Side-chain choices in a nanobody against a snake pentraxin

The starting design is a nanobody modelled against a pentraxin family member from Colubroidea, with its CDR3 resting on a largely hydrophobic patch of strands and its other binding loops facing acidic target loops.

Target sequence: MKSFFSFLLLLSDLLGTLSQENLEGKAFVFPLASNMVFVKLMMDLQKPLTSFTVCERFQTEVVRPFVLFSYATKDDDNEFLLHTSKQNILSVFMKQGIINFDISKTPTSSSCKEHLCFTWESKTGLASLWWNGQPLPRKIIMKNLVVQGNASIVLGQEQDSFGGQFDASQCFVGEIEDVYFWNRVLQPDEICRVWHNRVVPHPLIDWRELYYETHGDVIVAPSNICACRSEKAWIPKQA

Starting nanobody: EVQLVESGGGVVQPGGSLRLSCVASRINFRTAKMAWYRQTPGNQRDWLATISPGGRTNYADSVKGRFTVSRDNAKNTVYLQMNSLRPEDTALYYCRDFHRDYWGQGTLVTVSS

The two are predicted to dock like this:
Amino acid sequence: MKSFFSFLLLLSDLLGTLSQENLEGKAFVFPLASNMVFVKLMMDLQKPLTSFTVCERFQTEVVRPFVLFSYATKDDDNEFLLHTSKQNILSVFMKQGIINFDISKTPTSSSCKEHLCFTWESKTGLASLWWNGQPLPRKIIMKNLVVQGNASIVLGQEQDSFGGQFDASQCFVGEIEDVYFWNRVLQPDEICRVWHNRVVPHPLIDWRELYYETHGDVIVAPSNICACRSEKAWIPKQA
Amino acid sequence: EVQLVESGGGVVQPGGSLRLSCVASRINFRTAKMAWYRQTPGNQRDWLATISPGGRTNYADSVKGRFTVSRDNAKNTVYLQMNSLRPEDTALYYCRDFHRDYWGQGTLVTVSS
Repeated sequence: MKSFFSFLLLLSDLLGTLSQENLEGKAFVFPLASNMVFVKLMMDLQKPLTSFTVCERFQTEVVRPFVLFSYATKDDDNEFLLHTSKQNILSVFMKQGIINFDISKTPTSSSCKEHLCFTWESKTGLASLWWNGQPLPRKIIMKNLVVQGNASIVLGQEQDSFGGQFDASQCFVGEIEDVYFWNRVLQPDEICRVWHNRVVPHPLIDWRELYYETHGDVIVAPSNICACRSEKAWIPKQA
Repeated sequence: EVQLVESGGGVVQPGGSLRLSCVASRINFRTAKMAWYRQTPGNQRDWLATISPGGRTNYADSVKGRFTVSRDNAKNTVYLQMNSLRPEDTALYYCRDFHRDYWGQGTLVTVSS
């Protein structure tokens, strides 16, 4: 039946595309501000978390607030959120808890991309942010919180309900790559390895074996180079 | 500039009720997660409640069952209905744009006989 086949194709396009692949050297491109443009990440974790690390690399020209990582559960659509609340402020939300990291004094990345890793552990509430390979002073958020599993994890949008209710005014526009999530606090040497695009074992979200759905106009494309090689980079023969 | 203006505070007897309002301007209110806090002379602002753009609410244990947060997106207004008021509810009450970190100036609630 021709119309039935066309209907199935339309449903596939509307529901997004589930994929599993190695995305090394590739990025998600979020080309425009829209509440229909996002990536859903699949993490097979039912058990609660008492610690975790999330890392990602991104490039954007957006100067308004935007979301970097949204982790919703049926308990709270704001179970964990990485968000830029103001210029040079990275805000971390965990349920009703809020902490802010001032990145204005961190060194500018030598590339066109920014990189972050955030770690948290329940017993102390200790939270660490590493920005472009450099740690900021640590903070305390939600001591003794247990972060629920069975999460809806979204890039590009902030969730105002479990898996939905997106807002284009806070959406991410630009490129995201190298997204990883561990159910443990990475040690400083491990964070440095991640920053250098080296392997750190046993992530639950693994850019090298990513399970994801793209929605709307998200494109998977080769990662940007940050600068052309200099045409005048001539090195004389050494005497 | 962003403004959050609280109103509806006043003096009320124990067991009474008050309804606080917070009118927002120069923010995209339809997409804002809004919160209520209160502060006593001990200098700590205590979180009371949040309401998401879609209407999902969360409450601190100290006010659950007595306070209700609601919103009217057409009026850019968030409300806090306070019932069964107690002397320990006496405080300066603030609304906040939860993610964007904008605060109002506060409205005073006094619960005394």

Every structure and outcome here comes from computational prediction, with nothing measured. Numbering is sequential along each chain rather than by an antibody scheme, and residues are the nanobody's unless marked as the target's.

Phe98 lies against target Phe93, Gln96 and Ile98, while His99 meets target Leu81, Phe93 and Glu158 and hydrogen-bonds to target Asn78. Salt bridges surround them: Lys33 to target Asp76 and Asp77, Arg100 to target Asp167, and Asp101 to target Lys86. Each candidate is built on and compared with the reference, the best design so far.

The first candidate, p.Lys33Asn with p.His99Phe, scores below the starting design. No reliable pose emerges, so its contacts are unknown. It removes both a charge facing the target's aspartates and a ring capable of hydrogen bonding, and either loss could matter.

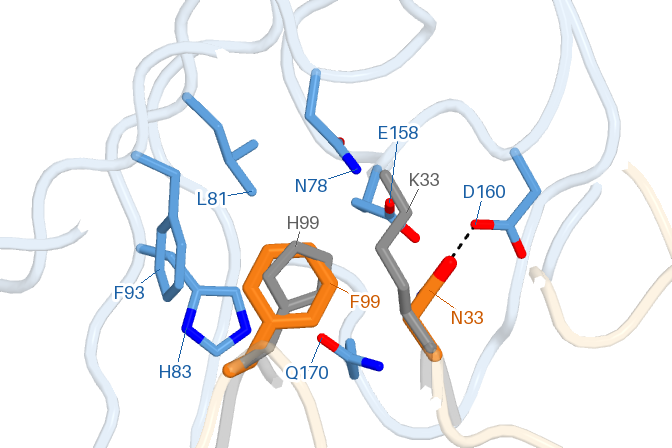
The p.His99Phe and p.Lys33Asn candidate near target Asn78, Leu81 and Phe93, with old side chains gray, new ones orange and target residues blue. Only one of the repeated predictions is pictured each time, with dashes for its possible hydrogen bonds; only those that persist from model to model count as bonds in the text.

The calculation disfavors p.Arg100Glu. The complex cannot be placed with confidence, but replacing the partner of target Asp167 with another acid plausibly turns attraction into repulsion.

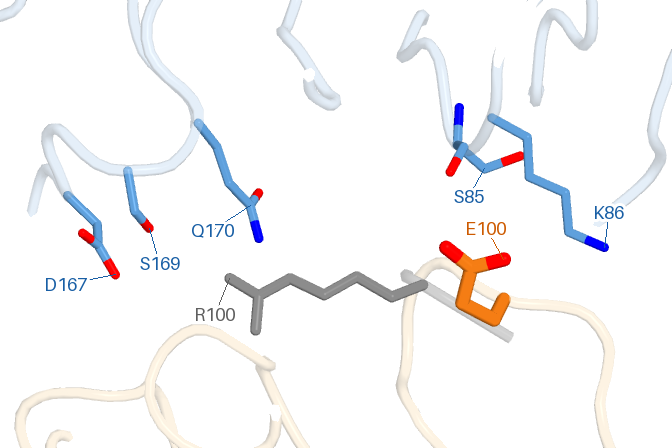
Substitution p.Arg100Glu with target Lys86, Asp167 and Gln170.

On its own, p.His99Trp scores below the reference. Its pose is uncertain too. The indole may be too bulky for the space histidine occupies among target Leu81, Phe93 and Glu158.

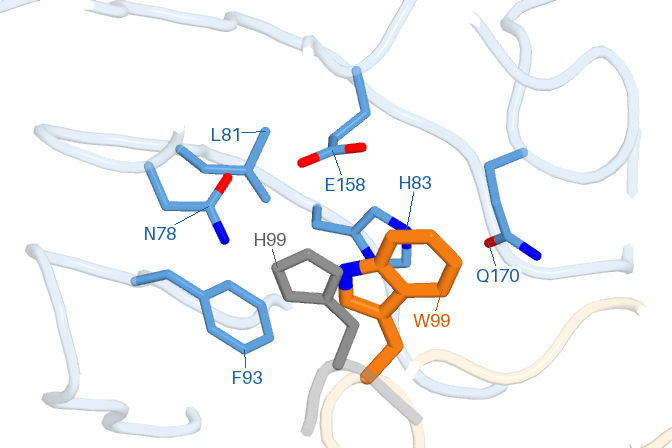
Substitution p.His99Trp among target Leu81, His83, Phe93 and Glu158.

Combining p.Gly54Trp and p.Phe98Trp is disfavored. Gly54 only grazes target Gln165, whereas Phe98 is already seated on the hydrophobic patch. Either tryptophan could crowd the interface, though there is no dependable structure to show it.

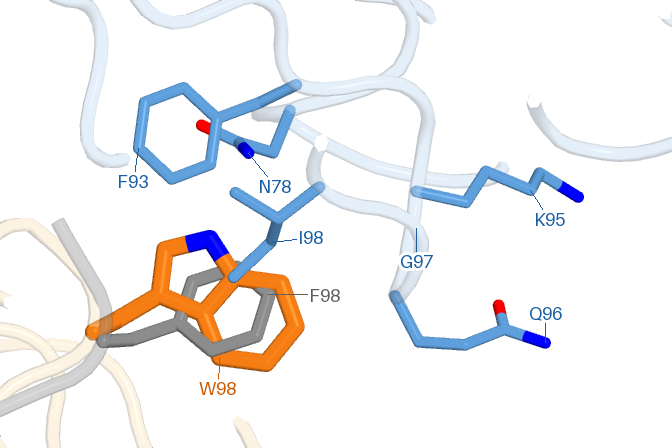
Substitution p.Phe98Trp, laid onto the earlier design's pose, with target Phe93, Gln96 and Ile98.

A candidate carrying p.Ser52Arg and p.Arg100Gln scores below the reference. Ser52 lightly touches target Asp77 and Asp160, so arginine looks electrostatically reasonable there, but glutamine at 100 cannot keep the salt bridge to target Asp167. The pose is unresolved, and the two effects cannot be separated.

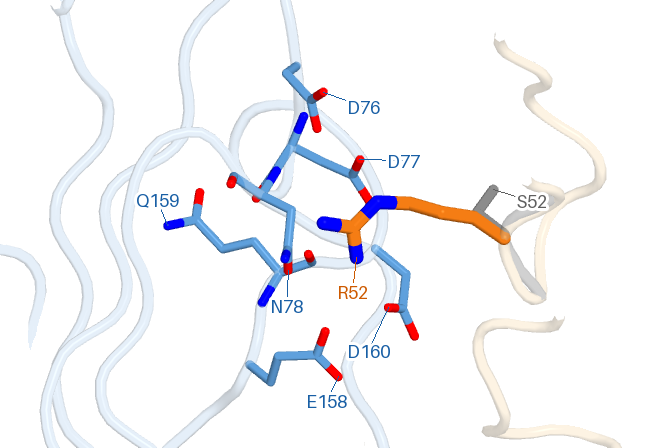
Substitution p.Ser52Arg, overlaid on the earlier design's pose, with target Asp77 and Asp160.

The single substitution p.Arg56Gln is favored and becomes the reference. Arginine hardly engages target Lys74 and Asp77, while glutamine hydrogen-bonds to the backbone of target Lys74, Asp75 and Asp77 and rests against target Asp76. A shorter, neutral amide apparently suits this loop despite its acidity. Elsewhere, Gly54 gains a backbone hydrogen bond with target Asp160, and CDR3 loses its links to target Ser85 and Lys86.

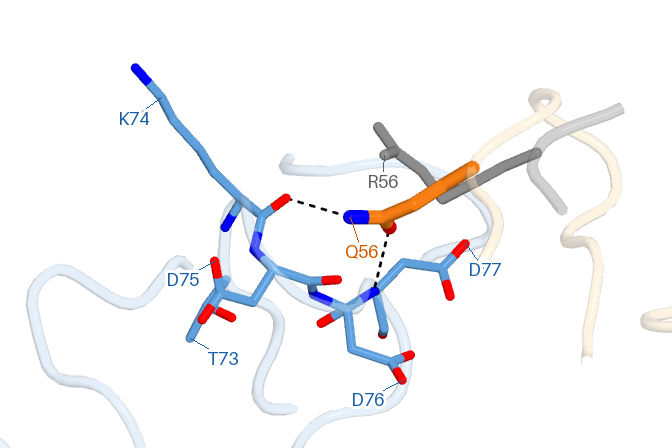
Substitution p.Arg56Gln beside target Lys74, Asp75, Asp76 and Asp77.

Together, p.Ser52Asn and p.His99Val score above that reference, and both are carried forward. Asn52 keeps the hydrogen bond that serine by now makes to target Asp77. Valine gives up histidine's hydrogen bonds to target Asn78 and Glu158 but nestles against target Leu81, His83, Phe93 and Glu158. Compact hydrophobic packing may be worth more here than those bonds, although neither substitution is tested alone.

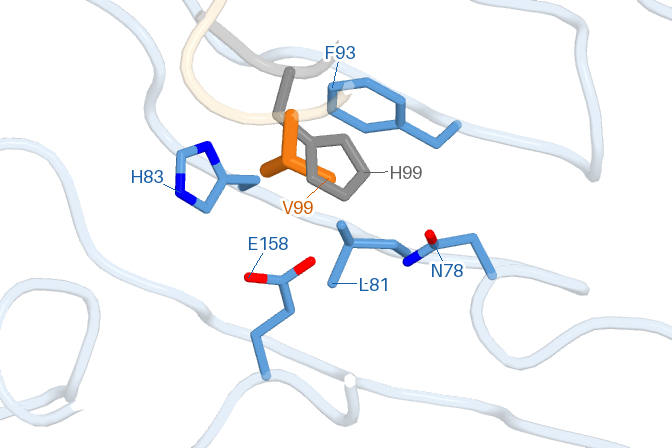
Substitution p.His99Val with target Leu81, His83, Phe93 and Glu158.

Next, p.Asn52Ile is strongly disfavored. Isoleucine still touches target Asp77 but cannot hydrogen-bond to it, probably leaving the carboxylate against a greasy surface. Lys33 also stops packing against that aspartate, and Asn58 loses its hydrogen bond to the backbone of target Asp75.

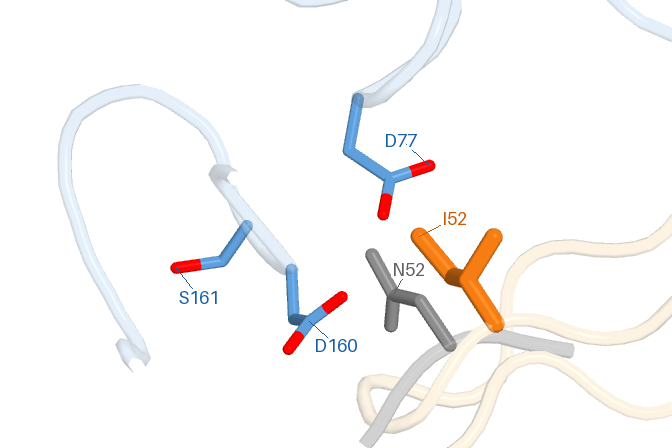
Substitution p.Asn52Ile near target Asp77, Asp160 and Ser161.

With p.Phe98Asp, the design scores far below the reference. No trustworthy pose results. The likely cause is that a small, charged group cannot replace an aromatic ring against target Phe93, Gln96 and Ile98.

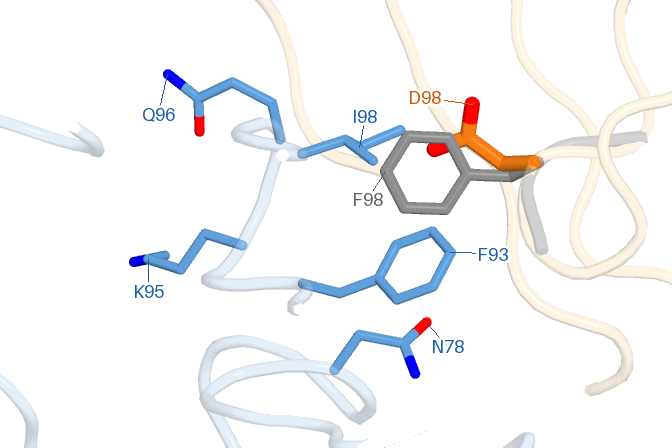
Substitution p.Phe98Asp, placed on the earlier design's pose, with target Phe93, Gln96 and Ile98.

The pairing of p.Asn52Lys and p.Gln56Arg is heavily disfavored by the calculation. Both amides that hydrogen-bond to the target's Lys74 to Asp77 loop become long cations, and the placement turns uncertain. As the earlier comparison at position 56 suggests, opposite charge may not make up for hydrogen-bond geometry.

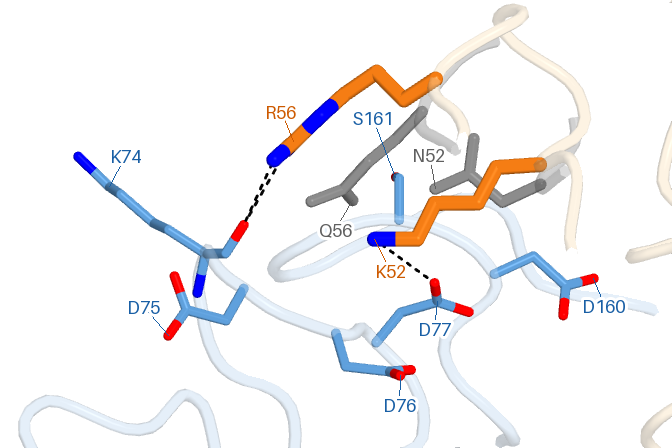
Substitutions p.Asn52Lys and p.Gln56Arg with target Lys74, Asp75, Asp77 and Asp160.

The calculation favors p.Arg100Lys with p.Asp101Gly, making this the new reference. Lysine preserves arginine's salt bridge to target Asp167 and its packing against target Gln170. Asp101 by now only brushes target Lys86, and glycine has no lasting contact. Thr31 stops packing against target Asp167, and Asn58 loses its bond to target Asp75, so the contacts do not explain the gain.

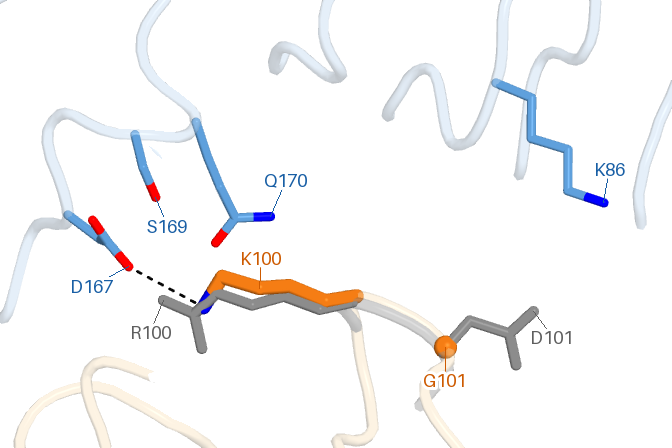
Substitutions p.Arg100Lys and p.Asp101Gly with target Lys86, Asp167 and Gln170.

A candidate with p.Asn28Tyr and p.Pro53Ala scores about level with the reference and is not kept. Asn28 is marginal to target Asp167, and tyrosine finds no stable partner. Ala53 retains proline's packing against target Asp160 and Gln165 and adds a backbone hydrogen bond with that aspartate, while Thr31 loses its hydrogen bond to target Asp167. These changes may offset one another.

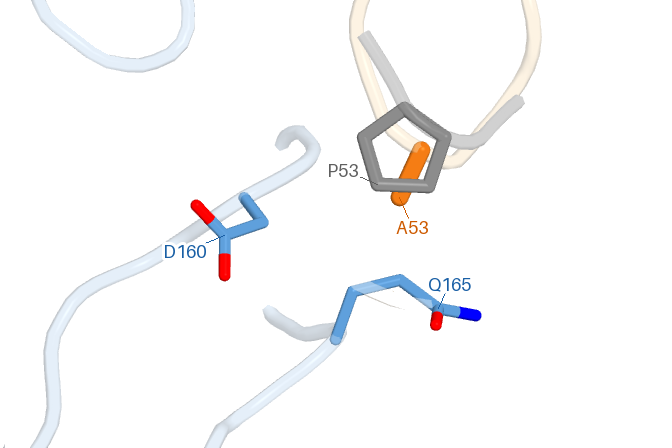
Substitution p.Pro53Ala beside target Asp160 and Gln165.

When p.Pro53Ala comes with p.Gly54Thr, the candidate scores above the reference and replaces it. Ala53 makes the same backbone bond, and Thr31 again loses its own. Thr54 now lies against target Ser161 and Gln165, where glycine has no persistent contact, and Asn58 regains its bond to target Asp75. Threonine's packing is a plausible contributor, but this candidate also differs from the previous one at position 28.

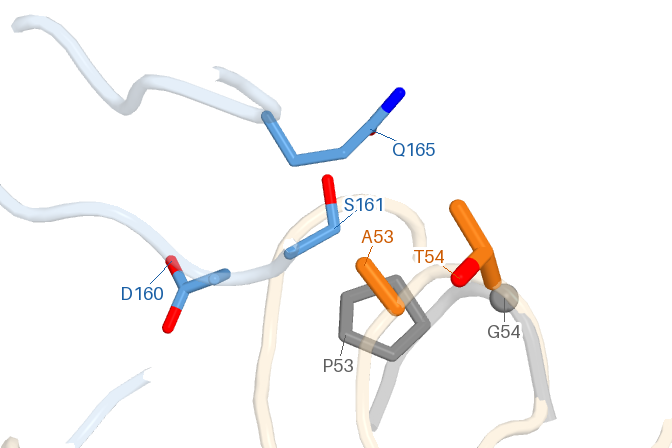
Substitutions p.Pro53Ala and p.Gly54Thr with target Asp160, Ser161 and Gln165.

Introducing p.Asn52Arg and p.Val99Gln is strongly disfavored. The pose is unreliable. Arginine may be too long to reproduce the bond to target Asp77, and glutamine brings a polar group to valine's seat by target Leu81 and Phe93.

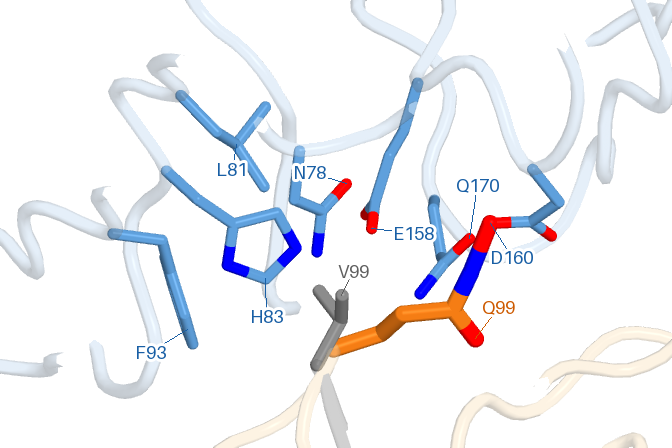
Substitution p.Val99Gln among target Leu81, His83, Phe93 and Glu158.

The combination of p.Thr54Gln and p.Phe98Arg scores far below the reference. It yields no convincing pose. Losing the ring against target Phe93 and Ile98 would fit the p.Phe98Asp result, though disturbed packing at target Ser161 and Gln165 may contribute.

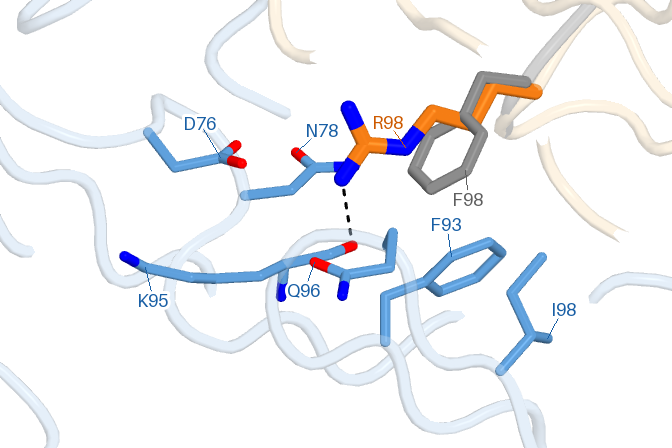
Substitution p.Phe98Arg with target Phe93, Lys95, Gln96 and Ile98.

The candidate bearing p.Thr31Arg and p.Gln56Tyr is disfavored by a wide margin. Where Thr31 has only glancing contacts, arginine hydrogen-bonds to the backbone of target Phe166 and leans on target Asp167. Tyrosine, however, loses glutamine's bonds to the backbone of target Lys74 and Asp75, which may outweigh anything arginine adds.

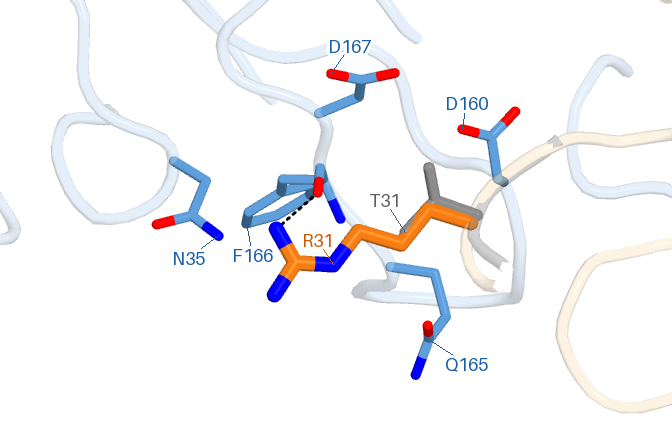
Substitution p.Thr31Arg near target Gln165, Phe166 and Asp167.

The best design overall carries p.Ser52Asn, p.Pro53Ala, p.Gly54Thr, p.Arg56Gln, p.His99Val, p.Arg100Lys and p.Asp101Gly. It scores far above the start, and its interface is predicted with confidence.

Final nanobody: EVQLVESGGGVVQPGGSLRLSCVASRINFRTAKMAWYRQTPGNQRDWLATINATGQTNYADSVKGRFTVSRDNAKNTVYLQMNSLRPEDTALYYCRDFVKGYWGQGTLVTVSS

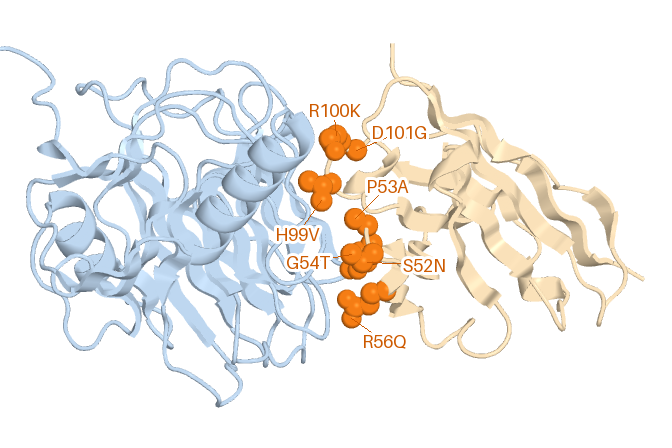
The whole final complex, with the target pale blue, the nanobody pale orange and side chains that differ from the start as orange spheres.

For this target, the predictions favor a hydrophobic pair in CDR3: phenylalanine at 98 against target Phe93 and Ile98, and a compact valine at 99 against target Leu81, His83 and Phe93. Framework Trp47 adds packing against target Gln96. Positive charge fits where it forms a defined salt bridge, from Lys33 to target Asp76 and Asp77 and from lysine or arginine at 100 to target Asp167.

In CDR2, the favored designs use neutral amides, with Asn52 bonding to target Asp77 and Gln56 and Asn58 reaching the neighbouring target backbone. Small residues, Ala53 and Thr54, fit against the target loop bearing Asp160 and Gln165.

The predictions argue against charge at 98, a large aromatic at 99, an acid at 100 and a hydrophobe at 52. Candidates with long cations at 52 or 56 also fare worse, so the acidity of these target loops is not reason enough to add lysine or arginine.